# A minibinder against ribosomal protein uS10

The starting design was a 72-residue minibinder that laid two helices against its target, the small ribosomal subunit protein uS10 from Alphaproteobacteria.

The target sequence: MSGSQKITMYLRSYDSASLARAVSSIVETASRSGAKVSGPIPFPKRVRKFTVLRSPFANKEARDQFEIDSYCRLVILEIPEQFSSTVIEALKLLDLGSNVDVQIKAG

The starting binder: MSPAQRRRARRLRRMIRRTRRRIRRRRERRARGELSEEEEEEAEREDAEDQMVLRMLEAILARFLAANGQNA

Structure prediction before any mutation:
């Protein structure tokens, strides 16, 4: 079957508001063009915890714990196969914010 | 705009020009009336796809220029 190709976009950010803006930008742009859009699909956030000792004599009771959360959303576009690389290259030009990481896969 | 941003905008404008050229050439073929019924149906489908891609590329370029203060 020639015709459409699924392009999967994985968007990650430590800032949920920035992530939401980036997702909205992609969905709005693609929908206005008439492309078929699936998502945004929320993925479980990635949580990383760190423990920092306060002094050289610190014990477990004198520790500080910190948490870093990373949010992820998935957006799927259907683009004519002959244009998939063109559209991917163009989508990388969208200003999604420096704090938003985007991974794009065809398929 | 920085030189890198100008190069990116030029690349996007080239993509748009190529897509517009595809649409124009197809319309010229159709206007000559040399296509079979099957070829007309394929041309209509190809035109719809090209138009969708053109709208997307133009929207992306507009957002890129607005973000970088170009096109005042």
């Amino acid at each position: 079957m020639s015709g459409s190709q699924k392009i999967t976009m994985y968007l990650r950010s430590y800032d949920s508001a920035s992530l939401a803006r980036a997702v909205s930008s992609i969905v709005e742009t693609a929908s206005r063009s008439g492309a078929k859009v699936s998502g945004p699909i929320p993925f479980p956030k990635r949580v990383r915890k760190f423990t920092v000792l306060r002094s050289p004599f610190a014990n477990k009771e004198a520790r500080d714990q910190f948490e870093i959360d990373s949010y992820c959303r998935l957006v799927i576009l259907e683009i004519p196969e002959q244009f998939s690389s063109t559209v991917i290259e163009a989508l990388k030009l969208l200003d999604l914010g420096s704090n938003v990481d985007v991974q794009i896969k065809a398929g | 705009m920085s030189p890198a941003q100008r190069r990116r905008a030029r690349r996007l404008r080239r993509m748009i020009r190529r897509t517009r050229r595809r649409i124009r050439r197809r319309r010229e073929r159709r206007a000559r009336g040399e296509l079979s019924e099957e070829e007309e149906e394929e041309a209509e489908r190809e035109d719809a796809e090209d138009q969708m891609v053109l709208r997307m590329l133009e929207a992306i370029l507009a957002r890129f220029l607005a973000a970088n203060g170009q096109n005042a």

On the binder's first helix, Arg8, Leu12 and Met15 lay along the target helix spanning Thr86 to Leu93. The second helix stretched from target Pro80 and Phe83 to Asp95, with binder Met56 and Ile60 resting on a largely hydrophobic surface between them. All the structures and binding effects here came from computation, and none from measurement.

## Between the target's helices

The first trial combined A59G and R63I. Binder Ala59 had only grazed target Thr29, while Arg63 hydrogen-bonded to target Ser25 and Thr29 and touched Leu94. Introducing the pair increased the predicted affinity. Ile63 settled against target Ser25, Ile26 and Leu94, Gly59 still grazed Thr29, and binder Phe64 gained contact with target Leu94 and Asp95. Nonpolar packing may have outweighed the lost hydrogen bonds, though neither substitution was tested alone. This became the current lead.

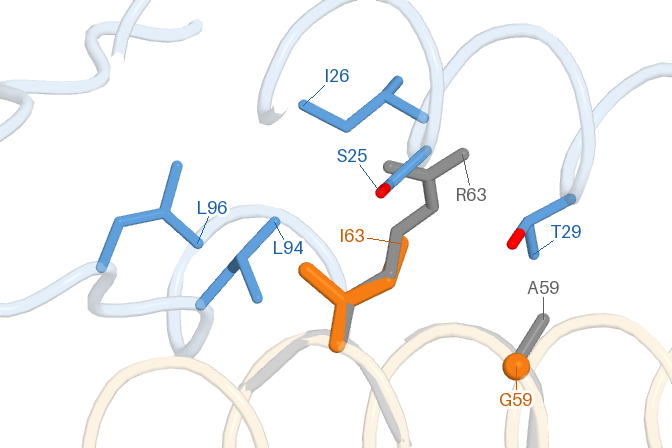
R63I and A59G near target Ser25, Ile26, Thr29 and Leu94, with the old binder overlaid on the new pose, old side chains gray, new ones orange and target residues blue. Dashes in these pictures mark polar contacts in a single prediction; the text follows the consensus of the predictions, so the two can differ.

Next came M52L and M56L. Binder Met52 had touched target Gly34, Pro80 and Phe83, and Met56 had touched target Ala30, Ser33 and Val87. With two leucines, the modelled hold loosened. Leu52 reached only target Gly34 and Ala35, and Leu56 lost Ser33. Shorter, branched leucine probably could not follow this surface as flexible methionine did.

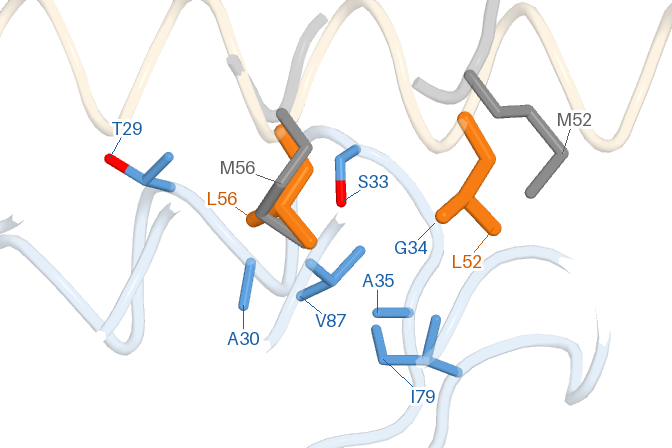
M52L and M56L beside target Ala30, Ser33, Gly34, Ala35 and Val87.

The third trial paired M56L with I63R, replacing that same Met56 and the isoleucine against target Ser25, Ile26 and Leu94. Predicted binding suffered. The pose shifted, Leu56 had no stable contact, and Arg63 merely brushed target Leu94, suggesting that two hydrophobic footholds had weakened together.

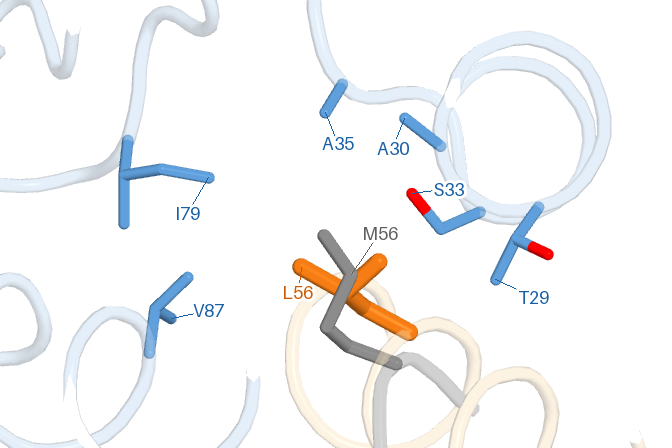
M56L near target Ala30, Ser33 and Val87.

Then came R11W and M56N. Binder Arg11 had formed a salt bridge with target Glu89 and touched Leu93, while Met56 lay on target Ala30, Ser33 and Val87. The target was predicted to be engaged far worse than by the current lead. No reliable pose emerged, so contacts could not explain it, but removing a charge pair and putting an amide on a greasy patch were both plausible costs.

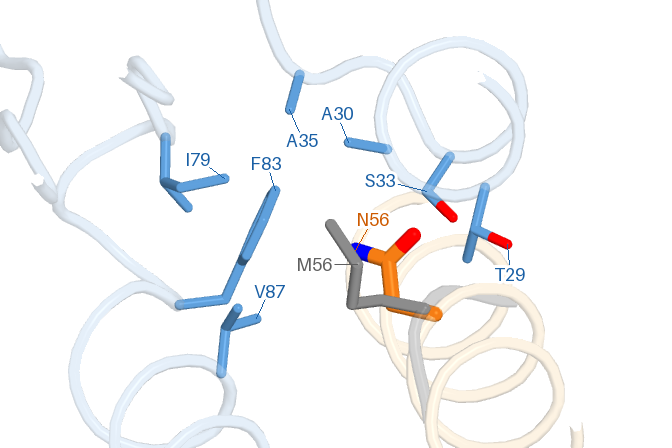
M56N, overlaid on the earlier pose, near target Ala30, Ser33, Ile79 and Val87.

## The polar rim

The fifth trial made R8K and R55S, whose arginines had rested on target Leu93 and Ser33, respectively. The computed verdict was beneficial. Lys8 kept its contact and added a salt bridge to target Asp95, while Ser55 hydrogen-bonded to target Ser33. Either new interaction could have helped, and both substitutions joined the current lead.

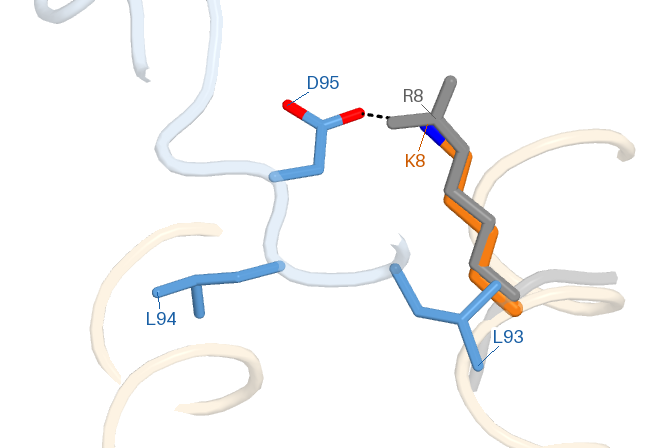
R8K beside target Leu93, Leu94 and Asp95.

K8I and E49S then replaced that bridging lysine and a glutamate lying against target Gln82 and Phe83. For this variant, predicted affinity declined. Ile8 still touched target Leu93 but could not pair with Asp95, and Ser49 touched target Pro80 and Phe83. The lost salt bridge was a likely cause, although the serine may have contributed.

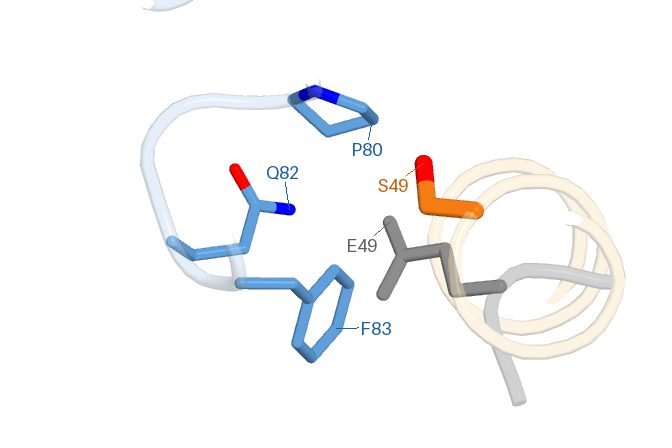
E49S beside target Pro80, Gln82 and Phe83.

## Along the target from Thr86 to Asp95

The seventh trial combined R11A and L57F. Binder Arg11 had paired with target Glu89, and Leu57 had touched target Thr86. Introducing these substitutions decreased the computed affinity. Phe57 spread across target Thr86, Val87 and Ala90, but Ala11 kept only target Leu93, and binder Met56 lost target Val87. The broader aromatic contact apparently did not repay those losses.

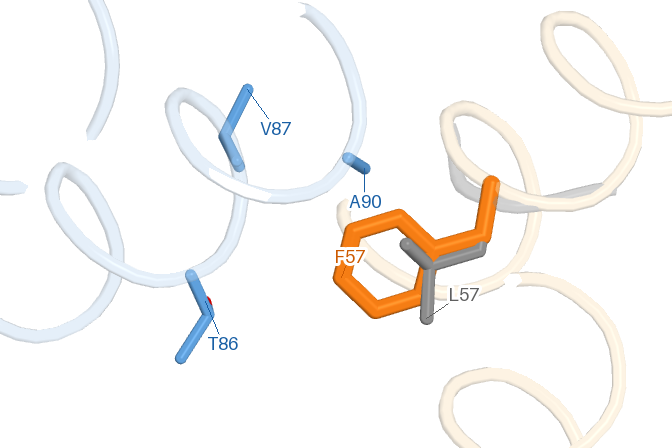
L57F beside target Thr86, Val87 and Ala90.

Q5Y and F64K followed. Binder Gln5 had hydrogen-bonded to target Asp95, and Phe64 had covered target Leu94 and Asp95. With this pair, the predicted grip slackened. Tyr5 found no lasting partner, and Lys64 hydrogen-bonded to the backbone of target Leu93, probably a poor exchange for the ring's packing and the glutamine's bond.

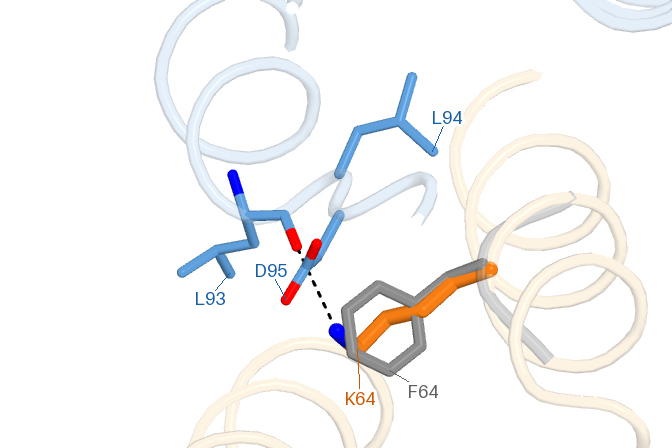
F64K beside target Leu93, Leu94 and Asp95.

The ninth trial made L12S and G59A. Binder Leu12 had sat on target Ala90 and Leu93, while Gly59 skimmed target Thr29. Modelled binding suffered badly, leaving no trustworthy pose to inspect. Since the starting design had accommodated Ala59, the likelier cause was a small polar serine replacing a hydrophobic anchor.

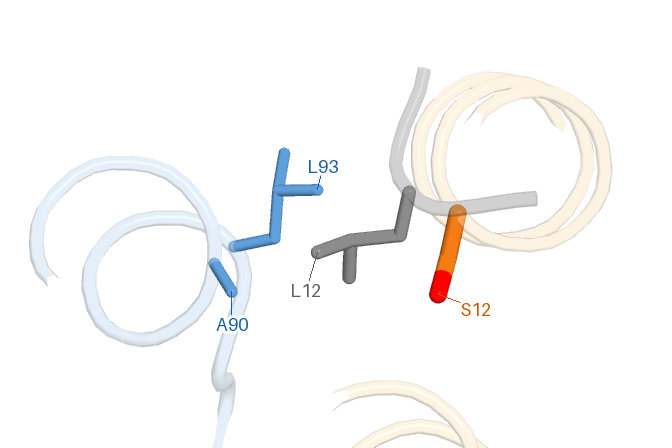
L12S beside target Ala90 and Leu93.

Next were M15R and F64W. Binder Met15 had lain across target Thr86, Glu89 and Ala90, and Phe64 against target Leu94 and Asp95. With these in place, predicted engagement was far worse than for the current lead, and the pose was uncertain. A partly buried charge or an oversized ring might have been responsible.

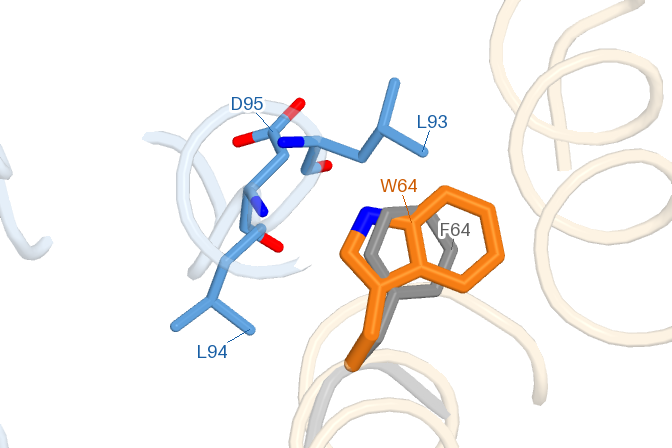
F64W beside target Leu93, Leu94 and Asp95.

The eleventh trial was Q70A alone, at a glutamine near the binder's C-terminus with no stable target contact. The computed effect was inconsequential. Alanine made no lasting contact either, which probably explained the indifference, and the current lead kept Gln70.

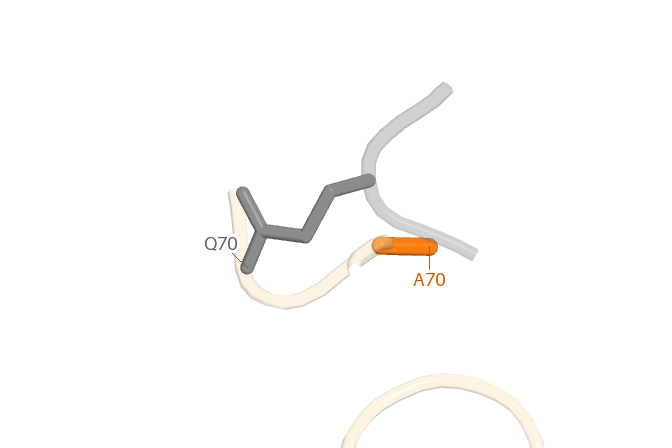
Q70A, with no target residue close enough to be drawn.

L12Y and I63R then replaced the leucine on target Ala90 and Leu93 and the isoleucine on target Ser25, Ile26 and Leu94. Predicted affinity declined sharply. The binder adopted a different pose, with Tyr12 brushing target Val100, Asp101 and Val102, and Arg63 hydrogen-bonding to the target backbone at Lys92 and Leu94. Larger, more polar side chains presumably fitted the original hydrophobic sites poorly.

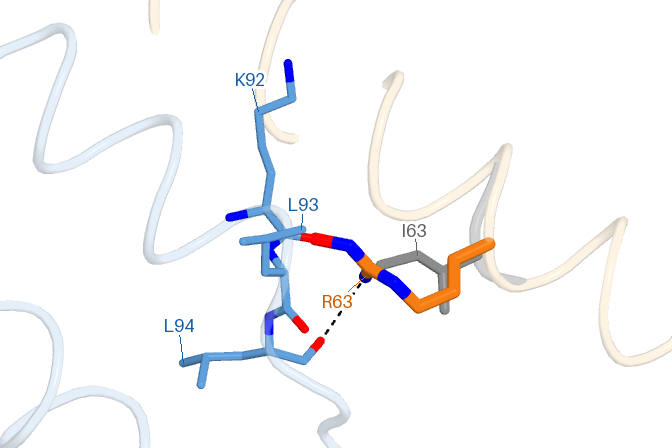
I63R near target Lys92, Leu93 and Leu94, with the old binder overlaid on the new pose.

## The patch at target Ala90 and Leu91

The thirteenth trial joined K8Q and I60L. Binder Lys8 had paired with target Asp95, and Ile60 had nestled against target Ala90 and Leu91. Introducing the two greatly decreased the expected affinity, and no dependable pose remained. Lost charge may have mattered, but the variant carrying K8I had also lost it and fallen less, hinting that isoleucine's shape counted at position 60.

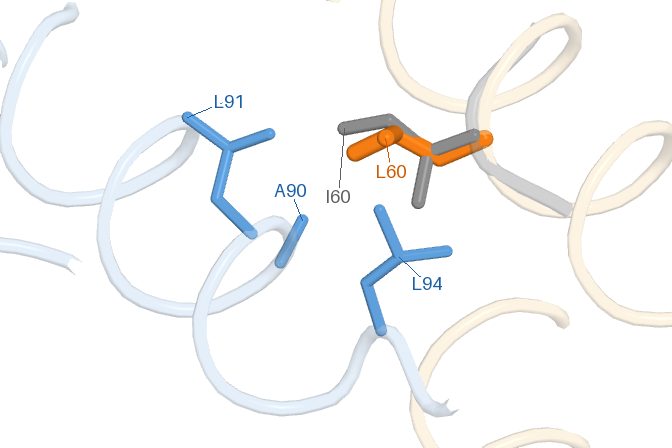
I60L, overlaid on the earlier pose, near target Ala90, Leu91 and Leu94.

G59T and I60M changed that same isoleucine and the glycine beside target Thr29. The modelled hold loosened drastically, again without a credible pose. Threonine might have crowded the target, or methionine might have fitted worse than compact, beta-branched isoleucine. The trial could not separate the two.

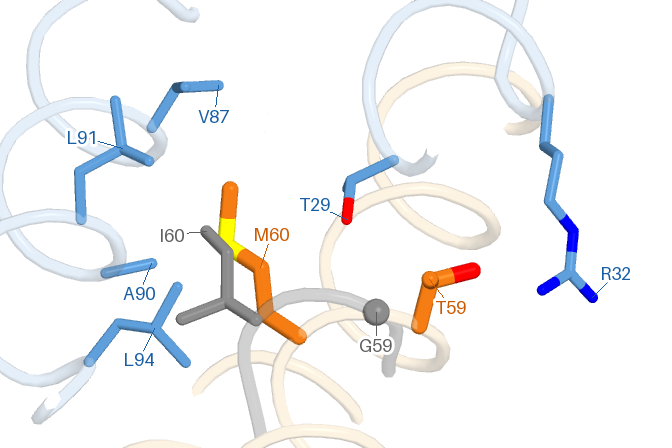
G59T and I60M near target Thr29, Ala90, Leu91 and Leu94.

## Around target Phe83 and Ser33

The fifteenth trial made D50L, replacing an aspartate with no steady target contact. The prediction was favorable. Leu50 packed against target Phe83, while binder Glu49, Met52 and Val53 gained target Pro80, Ser33 and Val87, respectively. Some interactions faded, including hydrogen bonds from binder Gln5 and Ser55, but a nonpolar neighbor for the aromatic ring seemed worth more. This became the current lead.

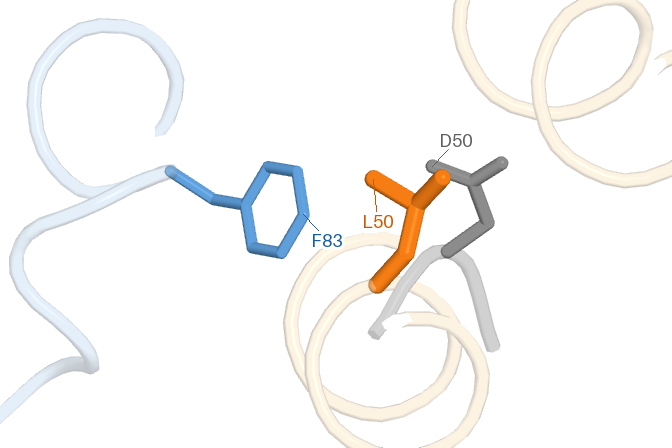
D50L beside target Phe83.

S55R then restored the original arginine where serine had been touching target Ser33. Predicted binding was essentially unaffected. Arg55 kept that contact and hydrogen-bonded to the Ser33 backbone, while binder Met56 lost a backbone hydrogen bond to the same target residue, perhaps an even trade. This tolerance suggested that R8K had supplied the gain in the fifth trial. The current lead kept Ser55.

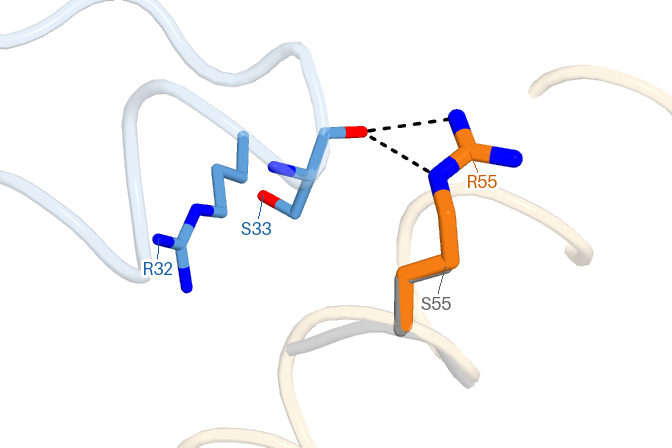
S55R beside target Arg32 and Ser33.

## The whole interface

The best design came from the fifteenth trial and carried R8K, D50L, R55S, A59G and R63I. It was predicted to bind far better than the starting design, with a confidently modelled interface.

Its sequence: MSPAQRRKARRLRRMIRRTRRRIRRRRERRARGELSEEEEEEAEREDAELQMVLSMLEGILAIFLAANGQNA

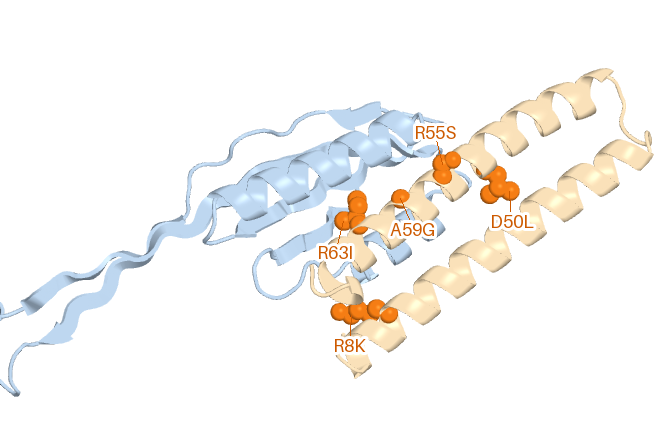
The final complex, with the target pale blue, the binder pale orange and side chains that differ from the start as orange spheres.

What did this target want from a binder? The predictions favored a hydrophobic face spanning both helices. On the first, Leu12 and Met15 covered the surface around target Ala90. On the second, Leu50 met target Phe83, flexible Met52 and Met56 flanked target Ser33, and Ile60, Ile63 and Phe64 gathered around target Leu94. At the rim, the predictions favored positive charges, with binder Lys8 facing target Asp95 and binder Arg11 facing target Glu89. Binder positions 55 and 70 tolerated the alternatives tried.

The predictions disfavored variants that removed those salt bridges, put polar or charged side chains into the hydrophobic face, or reshaped its center, even with leucine at position 56 or 60. Because those substitutions came in pairs, each one's share of the loss remained an inference.